The surface we set out to cover lies on RsfS, the bacterial ribosomal silencing factor. Strands and a helix form a patch of aromatic and aliphatic side chains there, bordered by polar and charged residues. Our minibinder, 67 residues long, laid two helices across it.

Here is the target: MGQDSKATAIAIAEAAADKKAYDITLLDLRGKSNVTDYFVLCNGNSTPQVQAICMNIEEKLKDYGRHTLRVEGYRDGRWVLMDYGDVVVHIFRPETRDHYALERLWGDAPRAVEPNFGEFMQ

And here is the starting binder: DFEKRVEFLTTFLPMMAKLSLRVLRRKLREYRRAGGERRREILREMRAVIEQLIGKIELSIEILEEQ

Predicted structure:
């Protein structure tokens, strides 16, 4: 498996979208963070959906030979963190995601750009 | 609103500290196995992790003080 952390982040975003996660954002933290290369941020509308998003990410990433180092918040399902080392996933209920604070803390991080992702949304 | 922001920051900062600790623990294991110049590099890398976490905490405090 290529150990491209961007490819891992994209696979995570796709697995999240598979379970109807929304507001999916990839933050490129290379050169900005000493703890990880990417954040993947997304939302679910209910605790069961947040849990389903988390489980689907784990399942799909196993197919790539990737396993979490740590998962936090799964039981509560209001904010789940999945630490893959080079990528960290945040799955929020809407009430736990503060866009202002995120912008203040990581606003200087560009969104990850794939050459073909989003360019042809038709 | 401010209460959502308080909940976010009081939850997020401990999670970020845990990520930083993960990295520091790995670097300490590497330090024990390394020698020479690599040890000095590891100490510099650890200092950078700590300084960055402190910066996020300080900015979070600033955000909370805006009220």
């Amino acid at each position: 498996m290529g150990q491209d952390s961007k490819a891992t982040a994209i696979a995570i975003a796709e697995a999240a979208a598979d379970k109807k996660a929304y507001d999916i954002t990839l933050l490129d933290l290379r050169g900005k963070s000493n703890v990880t290369d990417y954040f993947v941020l997304c939302n679910g509308n209910s605790t069961p959906q947040v849990q389903a998003i988390c489980m689907n990410i784990e399942e799909k990433l196993k197919d790539y030979g990737r396993h979490t180092l740590r998962v936090e918040g799964y039981r509560d399902g209001r904010w789940v963190l999945m630490d893959y080392g080079d990528v960290v996933v945040h799955i929020f209920r809407p009430e736990t995601r503060d866009h202002y604070a995120l912008e203040r803390l990581w606003g200087d991080a560009p969104r990850a750009v794939e050459p073909n992702f989003g360019e042809f949304m038709q | 609103d401010f209460e959502k922001r308080v909940e976010f920051l009081t939850t997020f900062l401990p999670m970020m500290a845990k990520l930083s600790l993960r990295v520091l623990r790995r670097k300490l294991r590497e330090y024990r196995r390394a020698g020479g110049e690599r040890r000095r590099e590891i100490l510099r890398e650890m200092r950078a992790v700590i300084e960055q976490l402190i910066g996020k905490i300080e900015l979070s405090i600033e955000i909370l003080e805006e009220q």

Every structure and every effect on binding came from computation, not from experiment. A script chose the swaps, always in the binder, and made each variant from the best design so far, which I'll call the reference.

## R22K+V49L

Binder R22, on the first helix, formed a salt bridge with target D83, hydrogen-bonded to the backbone of V35 and touched L69 and G85. Binder V49, on the second, rested against target N34. The calculation placed R22K+V49L below the reference. Leucine still met N34, but lysine kept only the salt bridge, suggesting that charge alone could not replace arginine's broad hydrogen-bonding group.

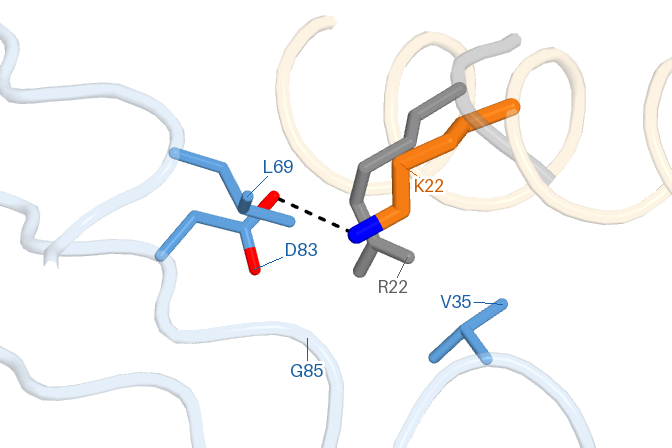
R22K, with the old side chain gray, the new one orange, and target V35, L69, D83 and G85 blue. In every panel, a dashed line is a polar contact in that particular model; the text follows the consensus of the predictions, so the two can differ.

## L59E

On the binder's second helix, L59 lay against target R104 and L105. Given L59E, the model expected diminished binding. Glutamate only grazed those residues and formed no salt bridge with R104, so in this setting it apparently gave up nonpolar contact for little return.

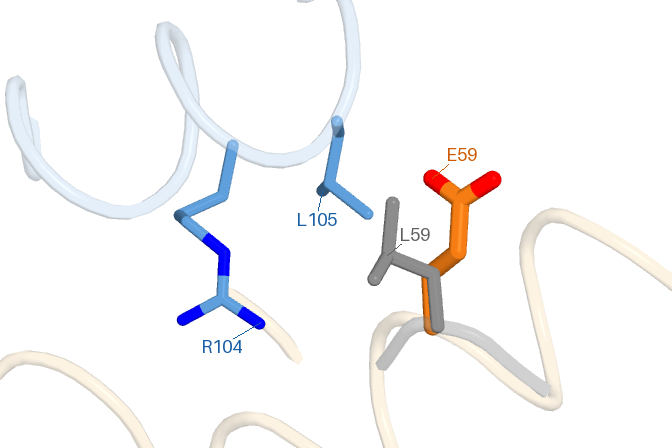
L59E beside target R104 and L105.

## R5L+F12S

Binder R5 paired with target D98 and touched Y100, while binder F12 sat among target F39, W79, H90 and W106. R5L+F12S was predicted to bind far more loosely. The binder shifted, leucine found no lasting partner, and serine reached only W79. Losing either the salt bridge or the aromatic packing could have been responsible.

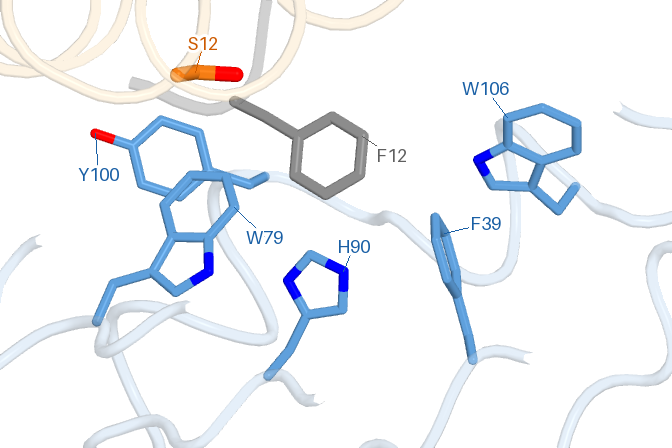
F12S with target F39, W79, H90, Y100 and W106.

## M15Y

Midway along the first helix, M15 covered the target's strand residues W79 and L81. With M15Y present, the modelled hold tightened, and this became the reference. Tyrosine kept both contacts, reached target E72 and hydrogen-bonded to the backbone of W79. A ring with a polar tip probably suited this partly nonpolar surface better than methionine did.

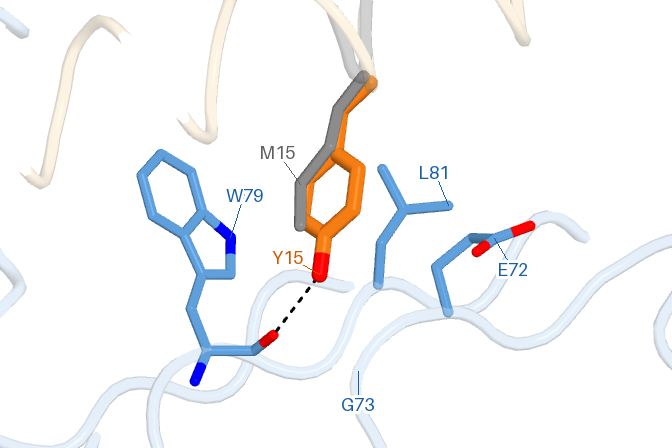
M15Y with target E72, G73, W79 and L81.

## R5E+E7D

Near the binder's N terminus, R5 and E7 formed salt bridges with target D98 and R78, respectively. In the R5E+E7D variant, predicted recognition was far poorer. Aspartate preserved the bridge to R78, but E5 had no stable contact. I suspect the charge reversal, which put an acid near acidic D98, although it was not tested alone.

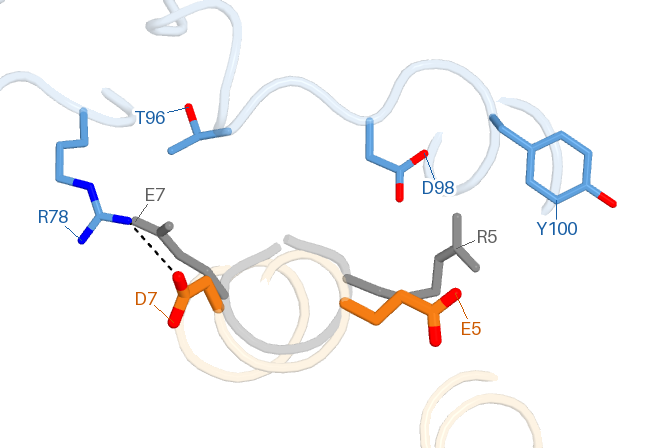
R5E+E7D with target R78, T96, D98 and Y100.

## F12N+K56L

Binder F12 now touched target W79, L105 and W106, and binder K56 hydrogen-bonded to the L105 backbone while leaning on W106. F12N+K56L ranked far below the reference in the calculation. The binder settled differently, with asparagine bonding to the W79 backbone and leucine touching L105. Neither reached W106, so lost coverage there may have contributed.

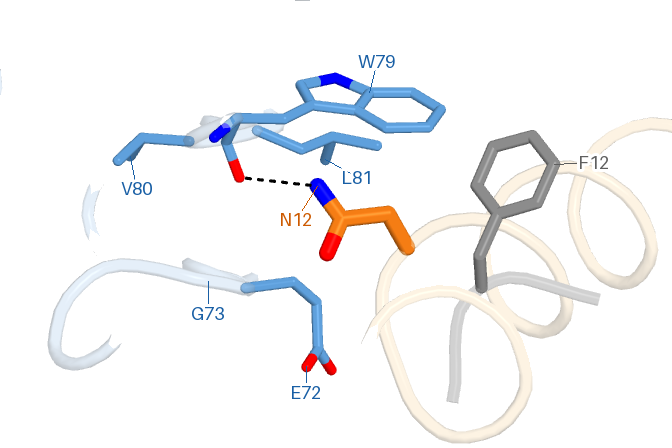
F12N, with the old binder laid onto the new pose, near target E72, W79 and L81.

## K4R+R22F

Binder K4 lay against target E95 and D98, while binder R22 held target D83 and the backbones of V35 and G85. For K4R+R22F, the model expected greatly diminished binding. R4 retained only D98, and phenylalanine moved onto target L69 and R70. The ring could supply none of arginine's polar bonds, a likely source of the loss.

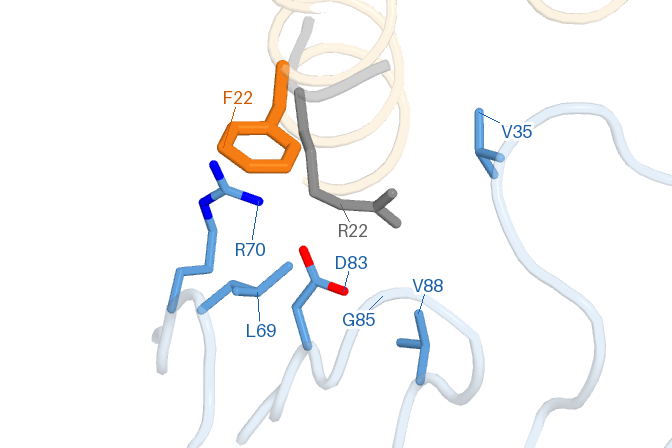
R22F with target V35, L69, R70, D83 and G85.

## F12Y+Y15F

Binder F12 contacted target W79, L105 and W106; binder Y15 covered target E72, W79 and L81. F12Y+Y15F, in effect moving a hydroxyl between rings, came out as a likely looser binder in the model. Y12 touched L105 and hydrogen-bonded to W106, and F15 met target E72, L81 and V88. Both rings had left W79, and the bond to its backbone was gone, which may explain the decline.

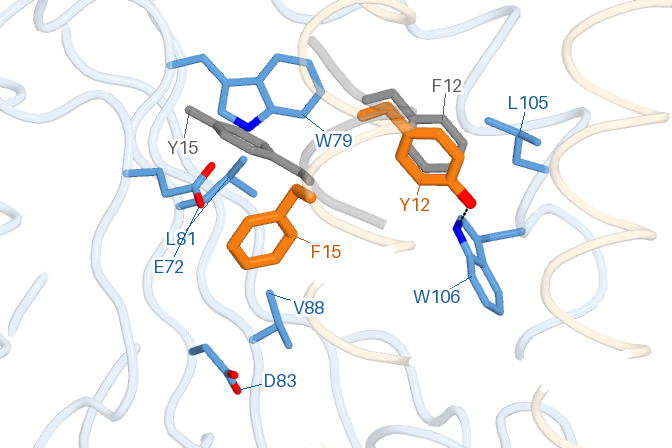
F12Y+Y15F among target E72, W79, L81, V88, L105 and W106.

## T11Q+Q52E

Binder T11 touched target W79, and Q52, on the second helix, hydrogen-bonded to the target loop at K32 and N34. With T11Q+Q52E in place, the predicted grip tightened, and both swaps joined M15Y in the reference. Q11 stayed on W79, while E52 bonded to target S33 and N34. A carboxylate may have suited the loop's hydrogen-bond donors, but neither swap was isolated.

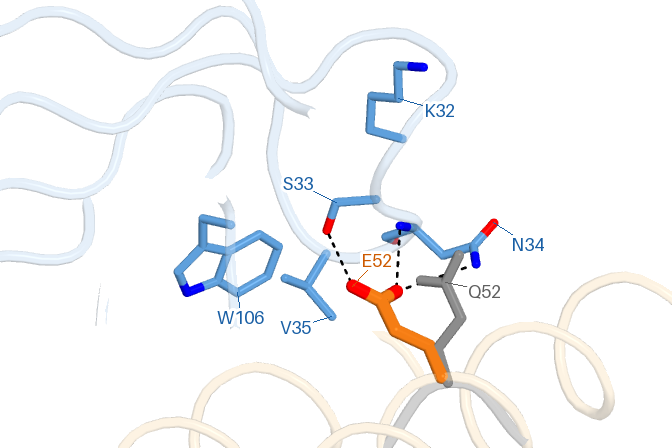
Q52E with target K32, S33, N34, V35 and W106.

## K4A+I63A

Binder K4 bonded to the backbones of target P94 and R97 and touched E95 and D98; binder I63 rested on target R104. In the K4A+I63A variant, computed recognition was much poorer. Both alanines scarcely reached the target, presumably because a methyl group was too short to span either gap.

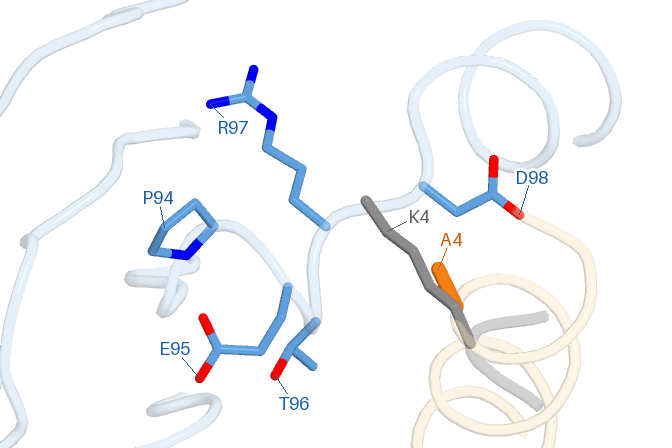
K4A with target P94, E95, R97 and D98.

## Y15P+E58R

Binder Y15 lay over target E72, W79 and L81, whereas binder E58 had no regular partner on RsfS. The model put Y15P+E58R below the reference. R58 was likewise unengaged. P15 touched W79 and made a backbone hydrogen bond to target R70, but lost E72 and L81. Proline may also have strained the helix.

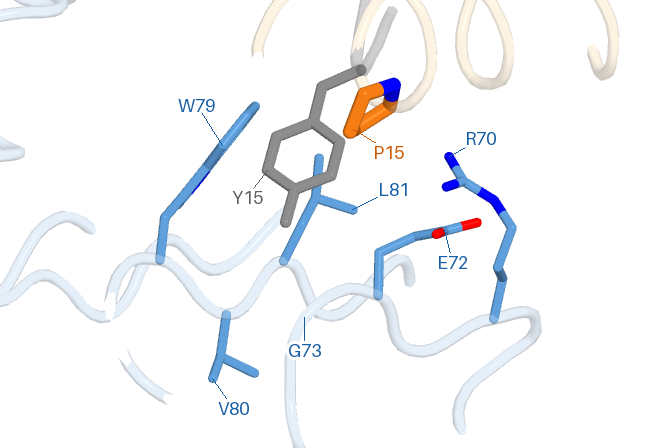
Y15P with target R70, E72, W79 and L81.

## I63A

Next, binder I63, which leaned on target R104, was shortened by itself. Given I63A, weaker binding was expected. Alanine merely brushed target Y100 and R104, and binder L59 lost R104 too, so bulk here seemed useful. The drop was smaller than with K4A+I63A, suggesting that K4A had carried its own cost.

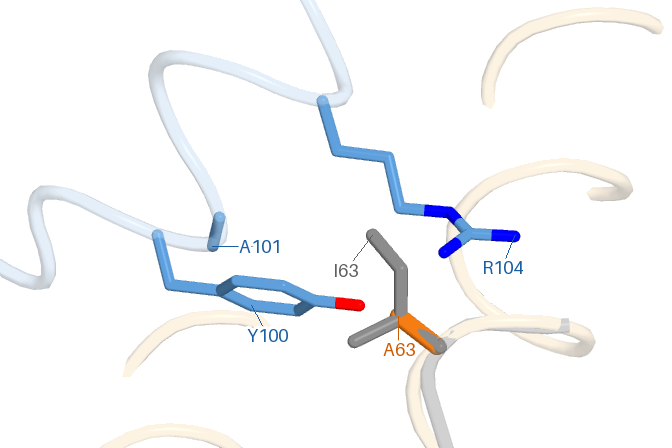
I63A with target Y100, A101 and R104.

## E52F+L59V

Binder E52 hydrogen-bonded to target S33 and N34, and binder L59 contacted target R104 and L105. The prediction for E52F+L59V was a far looser binder. Valine kept both neighbours. Phenylalanine lay against target S33, V35 and W106 without hydrogen bonds, so I would infer that packing was a poor substitute for polar contact at this loop.

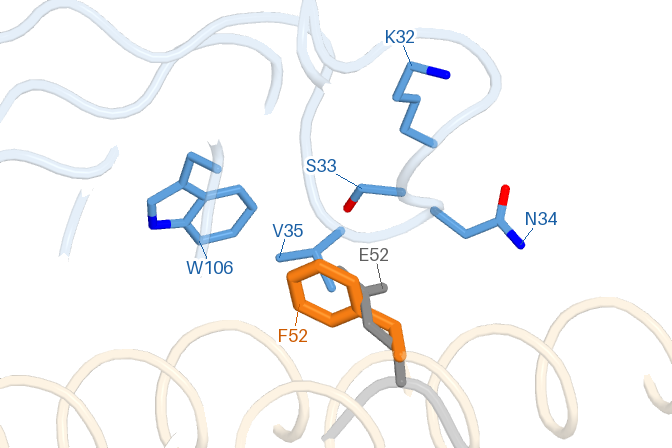
E52F with target S33, N34, V35 and W106.

## L9F+Y15N

Binder L9 only skimmed target A101 and L105, while binder Y15 spanned target E72, W79 and L81. With L9F+Y15N, the modelled hold stayed about the same, and the reference was retained. Asparagine kept only L81, while phenylalanine settled against A101. A gain at one position may have offset a loss at the other.

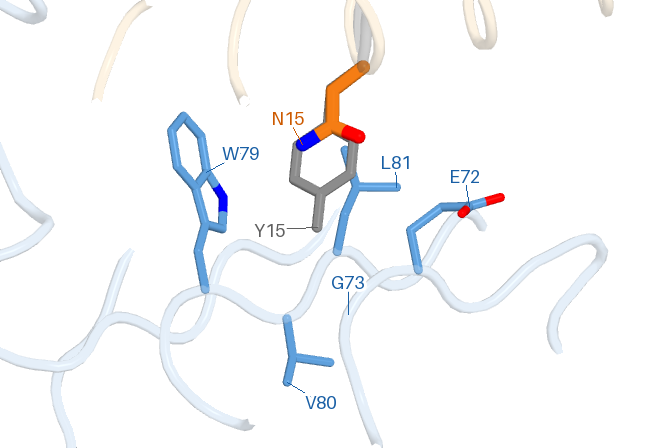
Y15N with target E72, W79 and L81.

## F8M+R22S

Binder F8 nestled among target W79, F92, D98, A101 and L102, and binder R22 held target D83 and the nearby backbone. In the F8M+R22S variant, predicted recognition fell sharply. Methionine missed F92 and A101, and serine hardly reached D83. Both the emptier pocket and the missing polar bonds could have mattered.

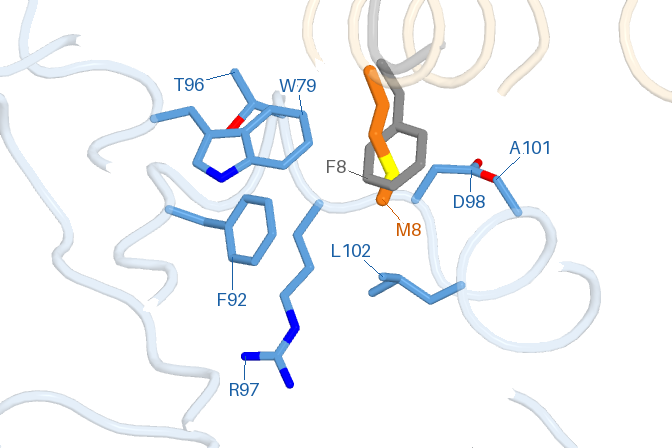
F8M with target W79, F92, D98, A101 and L102.

## P14R+L59E

P14, within the binder's first helix, made no sustained target contact, and binder L59 still lay on target R104 and L105. The calculation placed P14R+L59E above the reference, and both swaps were kept. R14 found no steady partner, E59 touched L105, and binder I63 gained target A101.

These contacts don't readily explain the result. L59E alone had hurt earlier, so perhaps removing proline steadied the helix, but the reference had also changed in between.

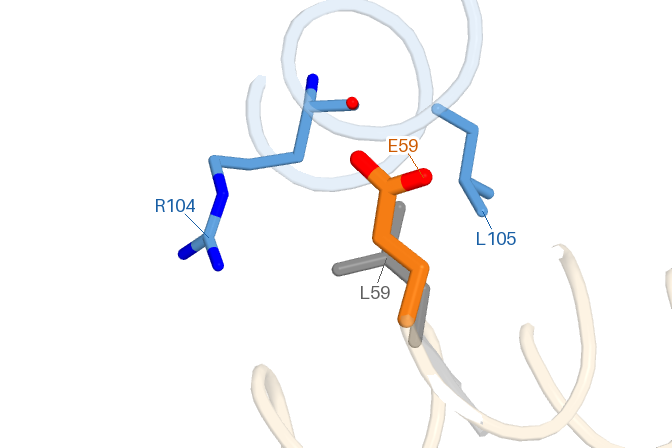
L59E with target R104 and L105.

## What the target favored

That last variant was the best overall. It carried T11Q+P14R+M15Y+Q52E+L59E and was predicted to bind far better than the starting design, with a confidently modelled interface.

Here is its sequence: DFEKRVEFLTQFLRYMAKLSLRVLRRKLREYRRAGGERRREILREMRAVIEELIGKIEESIEILEEQ

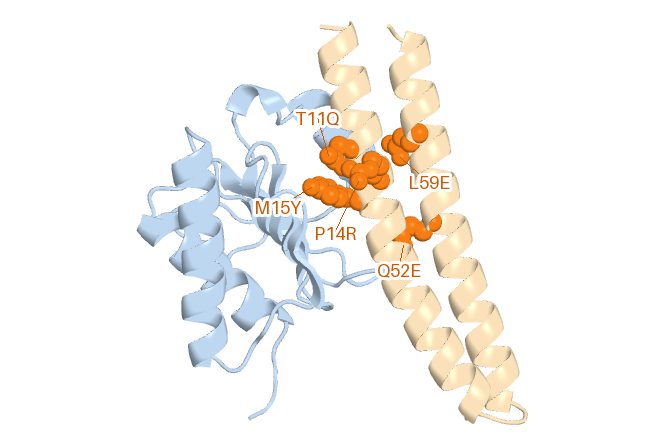
The final complex, with the target pale blue, the binder pale orange and side chains that differ from the start as orange spheres.

So what did RsfS ask of a binder? Along the first helix, the predictions favored aromatic side chains: F8 among target W79, F92 and L102, F12 against target L105 and W106, and Y15 bonding to the W79 backbone, though asparagine was tolerated there alongside L9F. Around these they favored complementary charges, especially binder R5 facing target D98 and binder R22 holding target D83 and the neighbouring backbone. On the second helix, they favored a hydrogen-bond acceptor at position 52 for target S33 and N34, and nonpolar bulk at 63 beside target R104.

The predictions went against variants that shrank the rings at binder positions 8 or 12, replaced either of those arginines, cut 4 or 63 to alanine, or put proline at 15 or phenylalanine at 52. Most of those swaps came in pairs, so the case for any single position remained an inference.